Researcher: This site on a Streptomyces STAS domain-containing protein is a mostly helical surface that mixes hydrophobic side chains with charged ones. A binder has to cover the former without stranding the latter away from water or a partner. Our starting point is a 63-residue minibinder.

The target sequence is: MHSFPDHTFSLATSTDSAGDVSITITGDLDYDTSDELLATAERQLERRPAPRHLRLDCARLAGCDSAGLSILLMIRRRADVTGTRLHLDNRPAALERVLGITGTLAHFTDAPAPERPAPEQPAPGQP

The starting binder is: SNRKELYLEAFIYFLEHEGKKGELKKLTKEQVEMRASMFAKLLGRSYEEILKIIEEKIEKYAQ

The predicted pose of the binder on its target:
């Protein structure tokens, strides 16, 4: 048995019909767990075609330390390489505080340069 | 270690992105020093190393 609460950290991945990916994070994002998130995100970003959106659902995120923030910065970098927009959804107050103190919140929340177009769907008639 | 180098690369990428958006030139000296202190702790690096990196990126994008 590890002295760490490994059994309380988990990732759940889902993909919608447009190919957009969500990863739900449960537990602490720290030195012991951050590599698992990075590896999971990288697998999604390596898809062909790459997803247009990668969403990290943070509603169940219990904590985020310096290793956690560093991995989020790395995921943002990797997403930009593939033209994927990274989203940090449902950020709890603790994550908001870390992003605010470090000045990184806008890096994760501002609209990026124009995205790749969404998959074509029948438009109901454009003007 | 290799992990620490990857974290530093991500931090430098963040600074480059902020510089290209014109956000680094908006930082006051106090804000630069505060960020250097915070990121030095985050990255496990000396304050002086991180401060130098931030200041170099500010200078690079000082337009």
């Amino acid at each position: 048995m590890h002295s760490f609460p490994d059994h309380t950290f988990s990732l759940a991945t889902s993909t919608d019909s447009a190919g957009d990916v969500s990863i739900t994070i449960t537990g602490d994002l720290d030195y012991d767990t951050s590599d698992e998130l990075l590896a999971t995100a990288e697998r999604q970003l390596e898809r062909r075609p790459a997803p247009r959106h990668l969403r990290l659902d943070c509603a169940r995120l219990a904590g985020c330390d310096s290793a956690g923030l560093s991995i989020l910065l790395m995921i943002r970098r990797r997403a930009d390489v593939t033209g994927t927009r990274l989203h940090l959804d449902n950020r709890p107050a603790a994550l908001e505080r870390v992003l605010g103190i470090t000045g990184t919140l806008a890096h994760f929340t501002d609209a990026p340069a124009p995205e790749r177009p969404a998959p074509e769907q029948p438009a109901p008639g454009q003007p | 270690s290799n992990r620490k180098e990857l974290y530093l690369e991500a931090f430098i990428y963040f600074l480059e992105h902020e510089g290209k958006k014109g956000e680094l030139k908006k930082l006051t000296k106090e804000q630069v020093e505060m960020r250097a202190s915070m990121f030095a702790k985050l990255l496990g690096r000396s304050y002086e190393e991180i401060l130098k990196i931030i200041e170099e990126k500010i200078e690079k994008y000082a337009q």

Modeller: All structures and outcomes here are computed predictions, not experimental measurements.

Researcher: Would R3L, in the binder's first helix, make a stronger or a weaker candidate?

Modeller: Much weaker, by prediction. Binder R3 lies against target D35 and forms a salt bridge with it. Leucine cannot pair with that carboxylate, which may be why the variant has no reliable docked position.

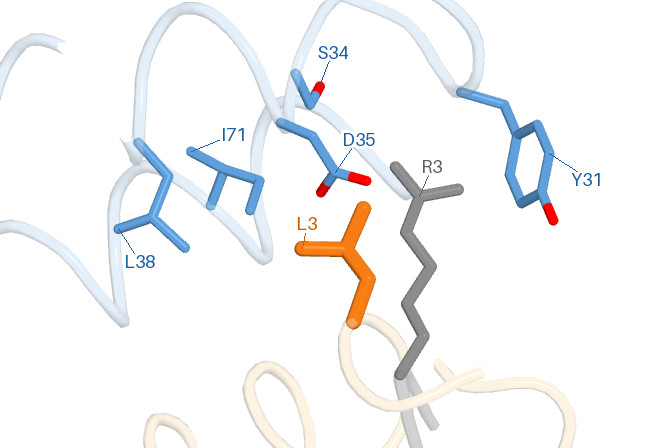
R3L overlaid on the earlier pose near target Y31, D35 and I71, with the old side chain gray, the new one orange and target residues blue. Here and below, any dashes link polar atoms that lie close in one sampled model; the description keeps to bonds found in a majority of the models.

Researcher: Should F39V, in the second helix, be adopted or avoided?

Modeller: Avoided, as predicted binding drops. Binder F39 rests on target T102, whereas valine finds no steady partner, probably for lack of reach. The first helix also loses a contact with target D80 and a hydrogen bond to target H107.

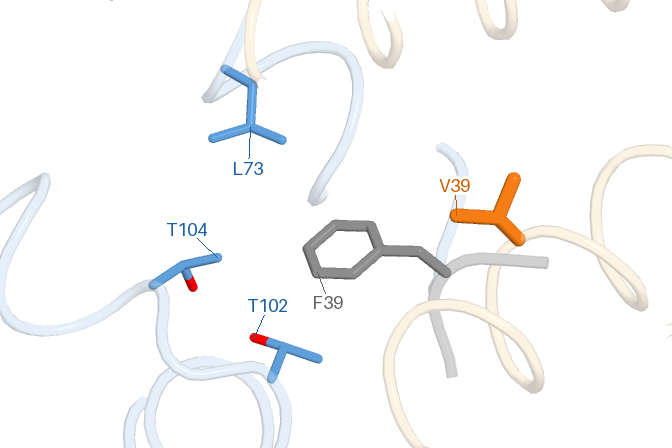
F39V beside target L73, T102 and T104.

Researcher: What does R3E do to complex formation?

Modeller: It is predicted to be strongly disfavoured, with no dependable pose. Glutamate would face target D35 with a like charge. Since both neutral and acidic replacements fare badly, arginine's salt bridge looks important.

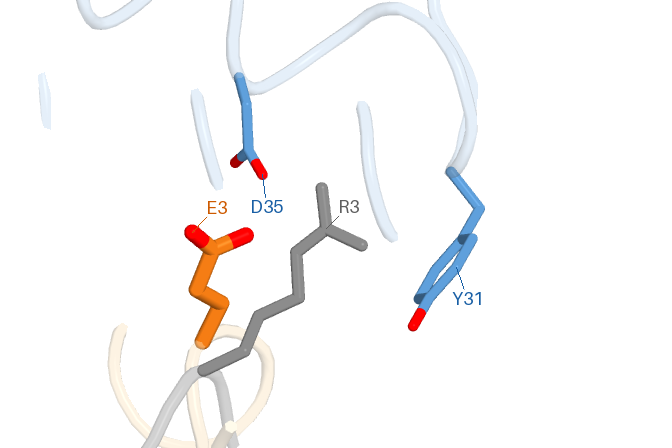
R3E overlaid on the earlier pose near target Y31 and D35.

Researcher: Does Y13M+L42I strengthen or weaken binding?

Modeller: It is predicted to weaken it greatly, leaving the docking uncertain. In the first helix, binder Y13 lies along target R77 and D80 and hydrogen-bonds to D80. In the second, L42 touches target S66 and L69. Methionine lacks the hydroxyl and isoleucine branches nearer the backbone, so either could be responsible.

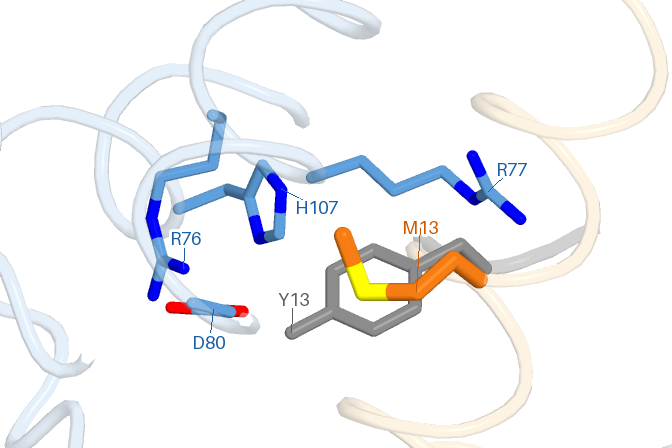
Y13M among target R76, R77, D80 and H107.

Researcher: Is L42K a stronger or a weaker candidate?

Modeller: Weaker, the prediction suggests. Lysine only grazes target S66 and A67, and the binder shifts. Binder R35 gains a hydrogen bond to the target G103 backbone, but links to target D80, H107 and D110 are lost. A charged tip seems a poor replacement for leucine's nonpolar packing.

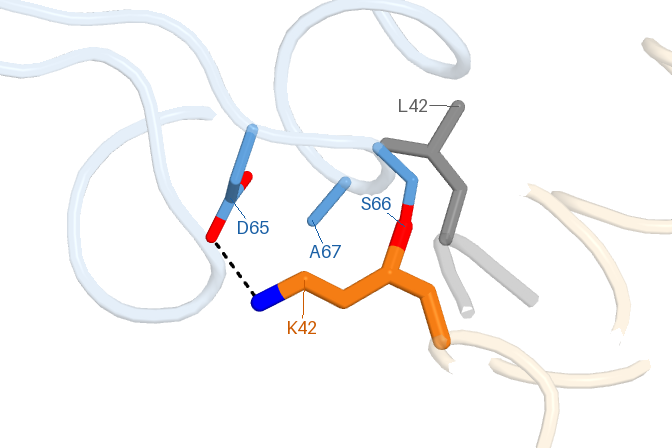
L42K near target D65, S66 and A67, with the old binder overlaid on the new pose.

Researcher: Should R35H+M38F be adopted or avoided?

Modeller: Adopted: it boosts predicted binding and becomes the current lead. Both sit in the second helix. Binder R35 only brushes target T102 and G103, while histidine rests on T102 and hydrogen-bonds to its backbone. Binder position 38 moves from target I101 to S66 and A67.

As the pose shifts, binder E18 takes over from H17 in hydrogen-bonding to target H107, and binder L27 reaches target G103, though binder F39 and L42 each lose a contact. The rings may seat the helix better, but neither substitution can be credited alone.

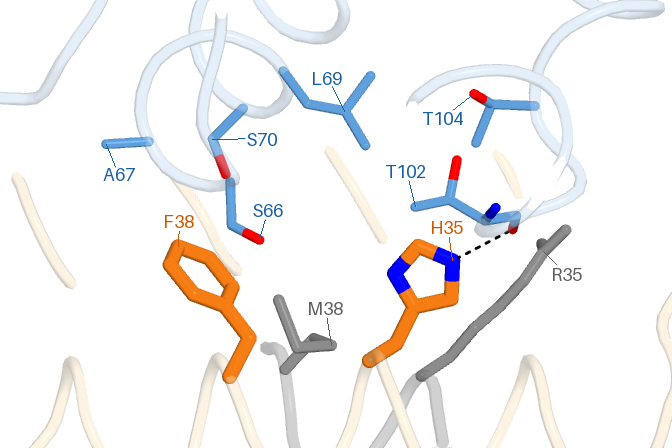
R35H+M38F near target S66, A67 and T102, with the old binder overlaid on the new pose.

Researcher: How does A10L affect complex formation?

Modeller: It is predicted to be heavily disfavoured relative to the current lead. Binder A10, in the first helix, nestles against target L73 and M74. Leucine yields no convincing pose, suggesting too little room for a larger side chain.

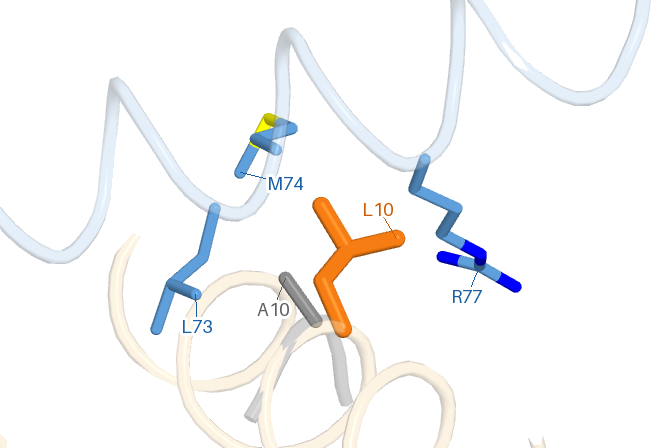
A10L overlaid on the earlier pose near target L73, M74 and R77.

Researcher: Does E18Q strengthen or weaken binding?

Modeller: It is predicted to weaken it. Binder E18, in the first helix, leans on target H107 and hydrogen-bonds to it. Glutamine hardly meets that ring, and binder M34 loses contact with target T102. The looser contact with H107 may account for the drop.

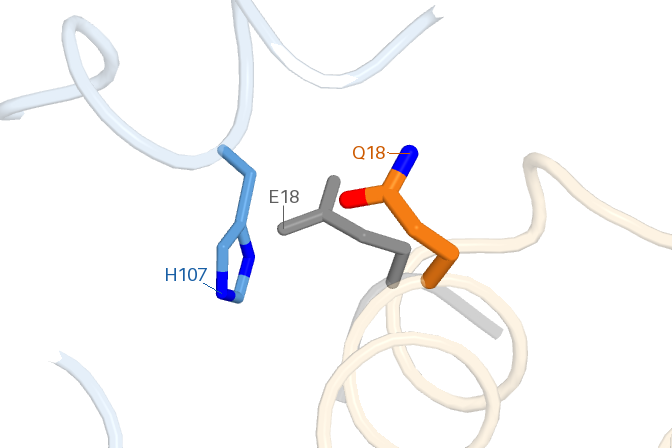
E18Q beside target H107.

Researcher: Would L27Y make a stronger or a weaker candidate?

Modeller: Far weaker in the prediction, with no settled pose. L27, in the binder's loop, covers target G103. Glycine lets a neighbour approach the backbone closely, and tyrosine may be too bulky for that fit.

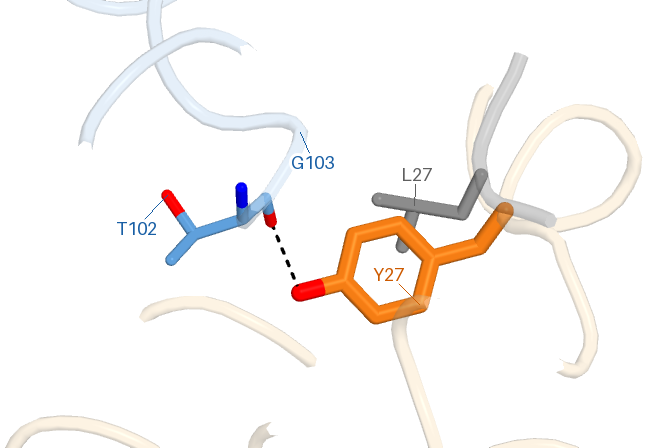
L27Y beside target T102 and G103.

Researcher: Should H17W be adopted or avoided?

Modeller: Avoided, because predicted binding falls sharply. Binder H17, in the first helix, hydrogen-bonds to target R76 and touches target H107. Tryptophan is larger and lacks histidine's acceptor nitrogen, which could explain why no reliable pose emerges.

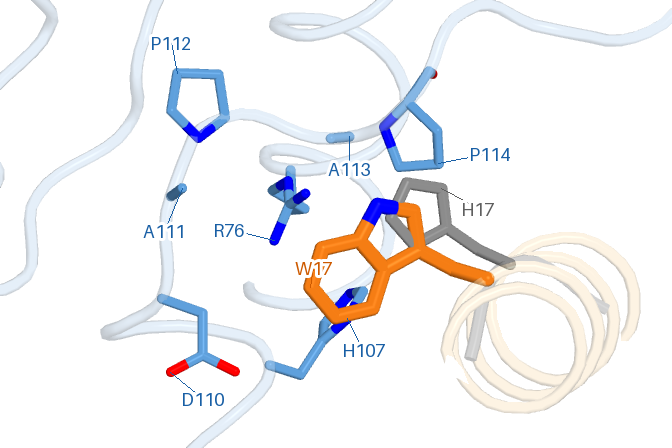
H17W near target R76, H107 and D110.

Researcher: What is expected of Y7L+Y13E?

Modeller: Complex formation is predicted to be strongly disfavoured, with no trustworthy pose. Two first-helix rings go at once: binder Y7, which spans target Y31, S70, I71 and M74, and binder Y13, which meets target R77 and D80. This round alone cannot separate their effects.

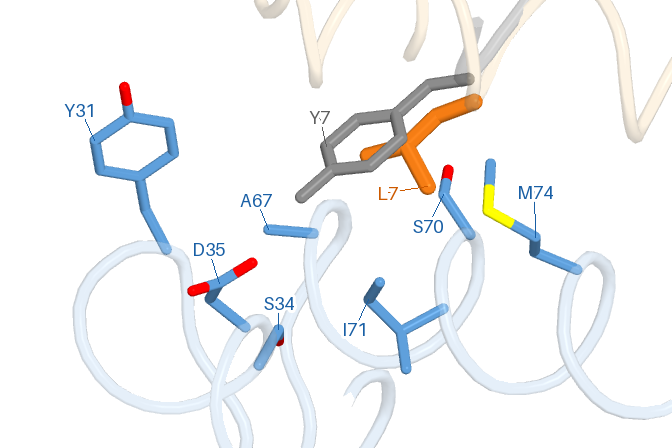
Y7L near target Y31, S70, I71 and M74.

Researcher: Does Y7L alone strengthen or weaken binding?

Modeller: It is predicted to strengthen it, and joins the current lead. Leucine keeps contact with target S70, I71 and M74 while giving up Y31. It may suit that largely nonpolar patch better, though the contacts do not explain the gain. This points to Y13E in the previous round, plausibly through lost ring packing and repulsion from target D80.

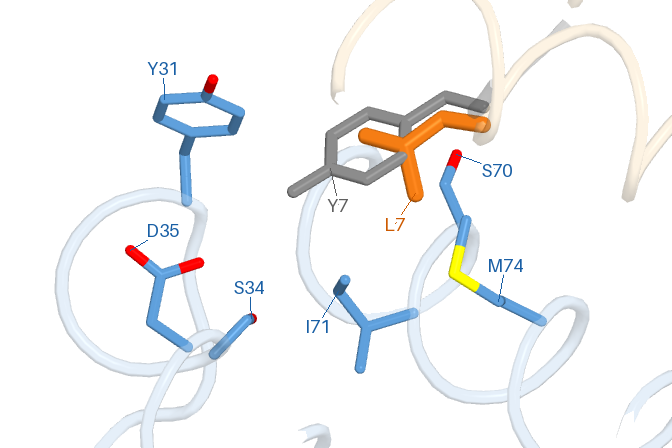
Y7L beside target S70, I71 and M74.

Researcher: Is R3K+Y13E a stronger or a weaker candidate?

Modeller: Much weaker, as modelled, and its placement is uncertain. In the current lead, binder R3 touches target Y31 and pairs with target D35, while binder Y13 bonds to target D80. Y13E already appears damaging enough to account for this, so lysine, which keeps the positive charge, cannot be judged.

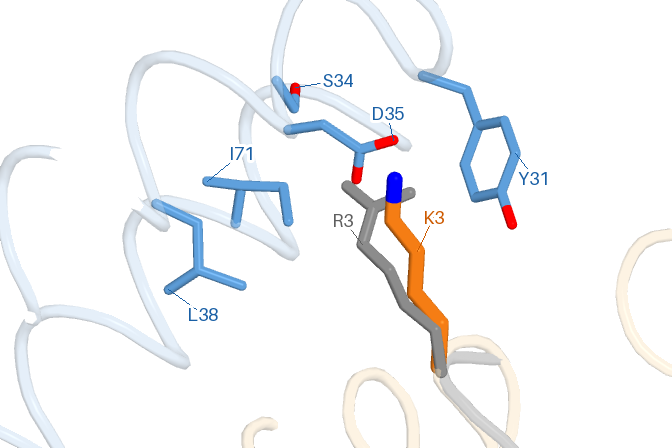
R3K overlaid on the earlier pose near target Y31 and D35.

Researcher: Should H35L be adopted or avoided?

Modeller: Adopted: predicted binding improves, making this the current lead. Leucine still rests on target T102 but gives up the backbone hydrogen bond. Binder Y13, E23 and Q31 gain contacts with target H107, A106 and G103, respectively, and binder E18 no longer sits close to the like-charged target D110. Binder L7 loses target I71, and binder Q31 its bond to the target I101 backbone. Better packing and less repulsion may outweigh those losses.

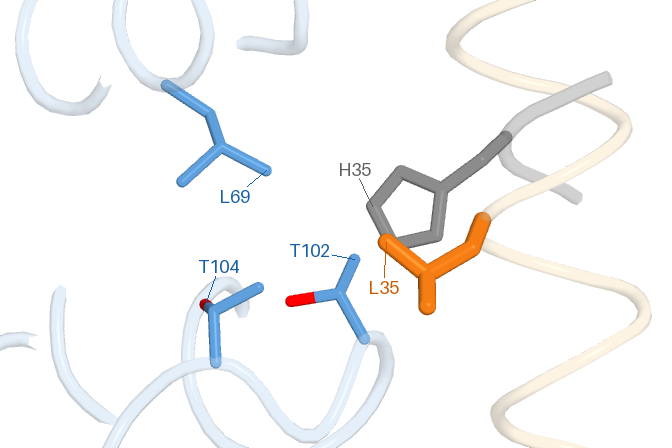
H35L among target L69, T102 and T104.

Researcher: How does F14W+M34W affect complex formation?

Modeller: It is predicted to be strongly disfavoured, with no clear docked position. Binder F14, in the first helix, fits against target L73, T104 and H107, while binder M34, in the second, covers target I101. Either tryptophan could crowd the interface, and this round cannot say which.

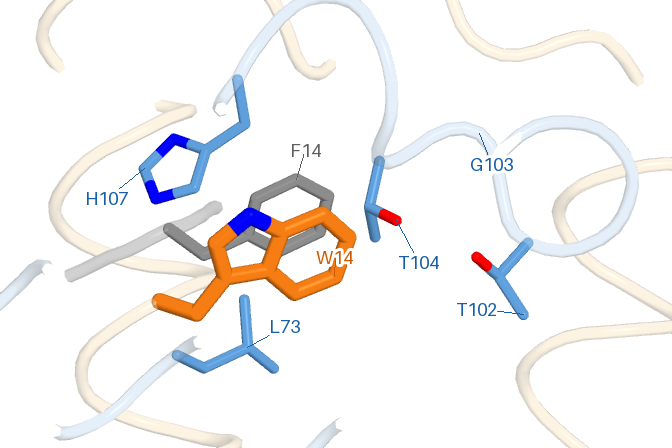
F14W among target L73, T104 and H107.

Researcher: Does L6K strengthen or weaken binding?

Modeller: Neither; predicted binding is about the same, so the current lead stays. Binder L6, in the first helix, only skims target M74. Lysine lies against M74 but nears the positive target R78, and binder F39 loses contact with target S70. These effects may cancel.

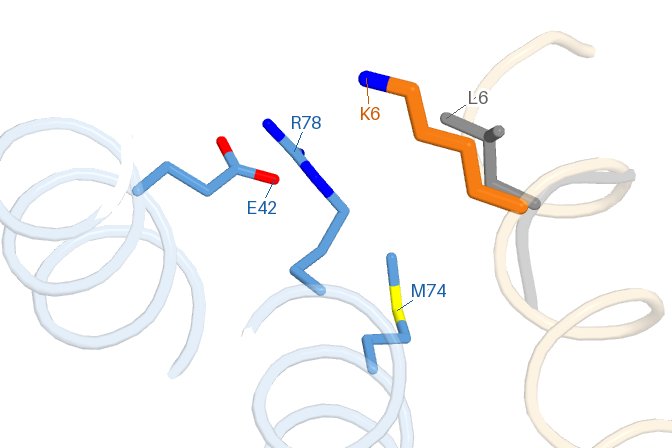
L6K near target E42, M74 and R78.

Researcher: Would E18I make a stronger or a weaker candidate?

Modeller: It is predicted to be roughly equivalent, so it is not carried forward. Isoleucine gives up glutamate's hydrogen bond but still lies against target H107 and reaches A106. Binder H17 switches its hydrogen bond from target R76 to H107, binder E9 meets target R77, and binder K21 bonds to the target A106 backbone. Taken with E18Q, this suggests that close contact with H107 matters more than charge here.

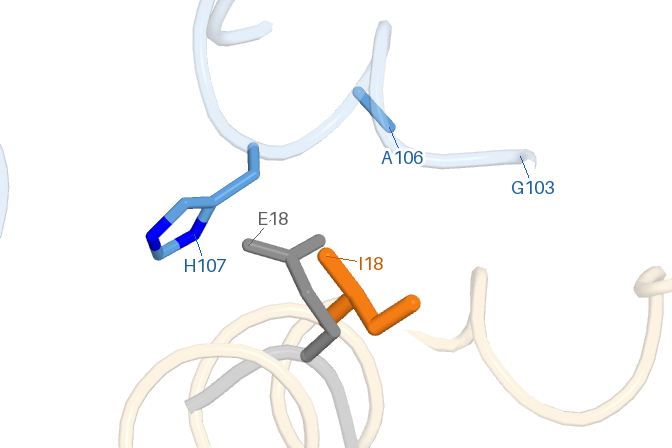
E18I beside target G103, A106 and H107.

Researcher: Which design comes out best overall?

Modeller: The one carrying Y7L+R35L+M38F, with position 35 reached by way of histidine. It is predicted to bind far better than the start, and its interface is modelled with confidence.

Its sequence is: SNRKELLLEAFIYFLEHEGKKGELKKLTKEQVEMLASFFAKLLGRSYEEILKIIEEKIEKYAQ

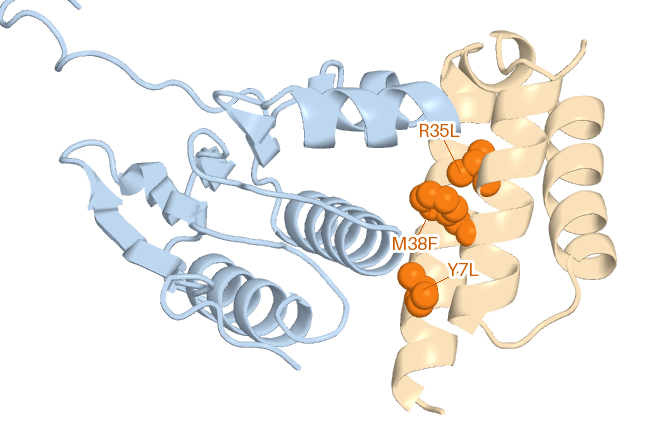
The final complex, with the target pale blue, the binder pale orange and the Y7L+R35L+M38F side chains as orange spheres.

Researcher: What does this target want from a binder?

Modeller: The predictions favour a nonpolar centre edged with matched polar partners. On the binder's first helix, that means leucine at 7, a small residue at 10 and phenylalanine at 14, together covering target S70, L73, M74 and T104. Around them, binder R3 pairs with target D35, Y13 with target D80, H17 with target R76 and K21 with target D110. Binder position 18 can be glutamate or isoleucine, both of which stay against target H107.

In the binder's loop and second helix, they favour leucines at 27 and 35 over target G103 and T102, with F38, F39 and L42 along the target helix from S66 to L73. They disfavour removing the binder's positive charge at 3, adding bulk at 10, 17 or 27, glutamine at 18, shrinking 39, lysine at 42 and, probably, an acid at 13.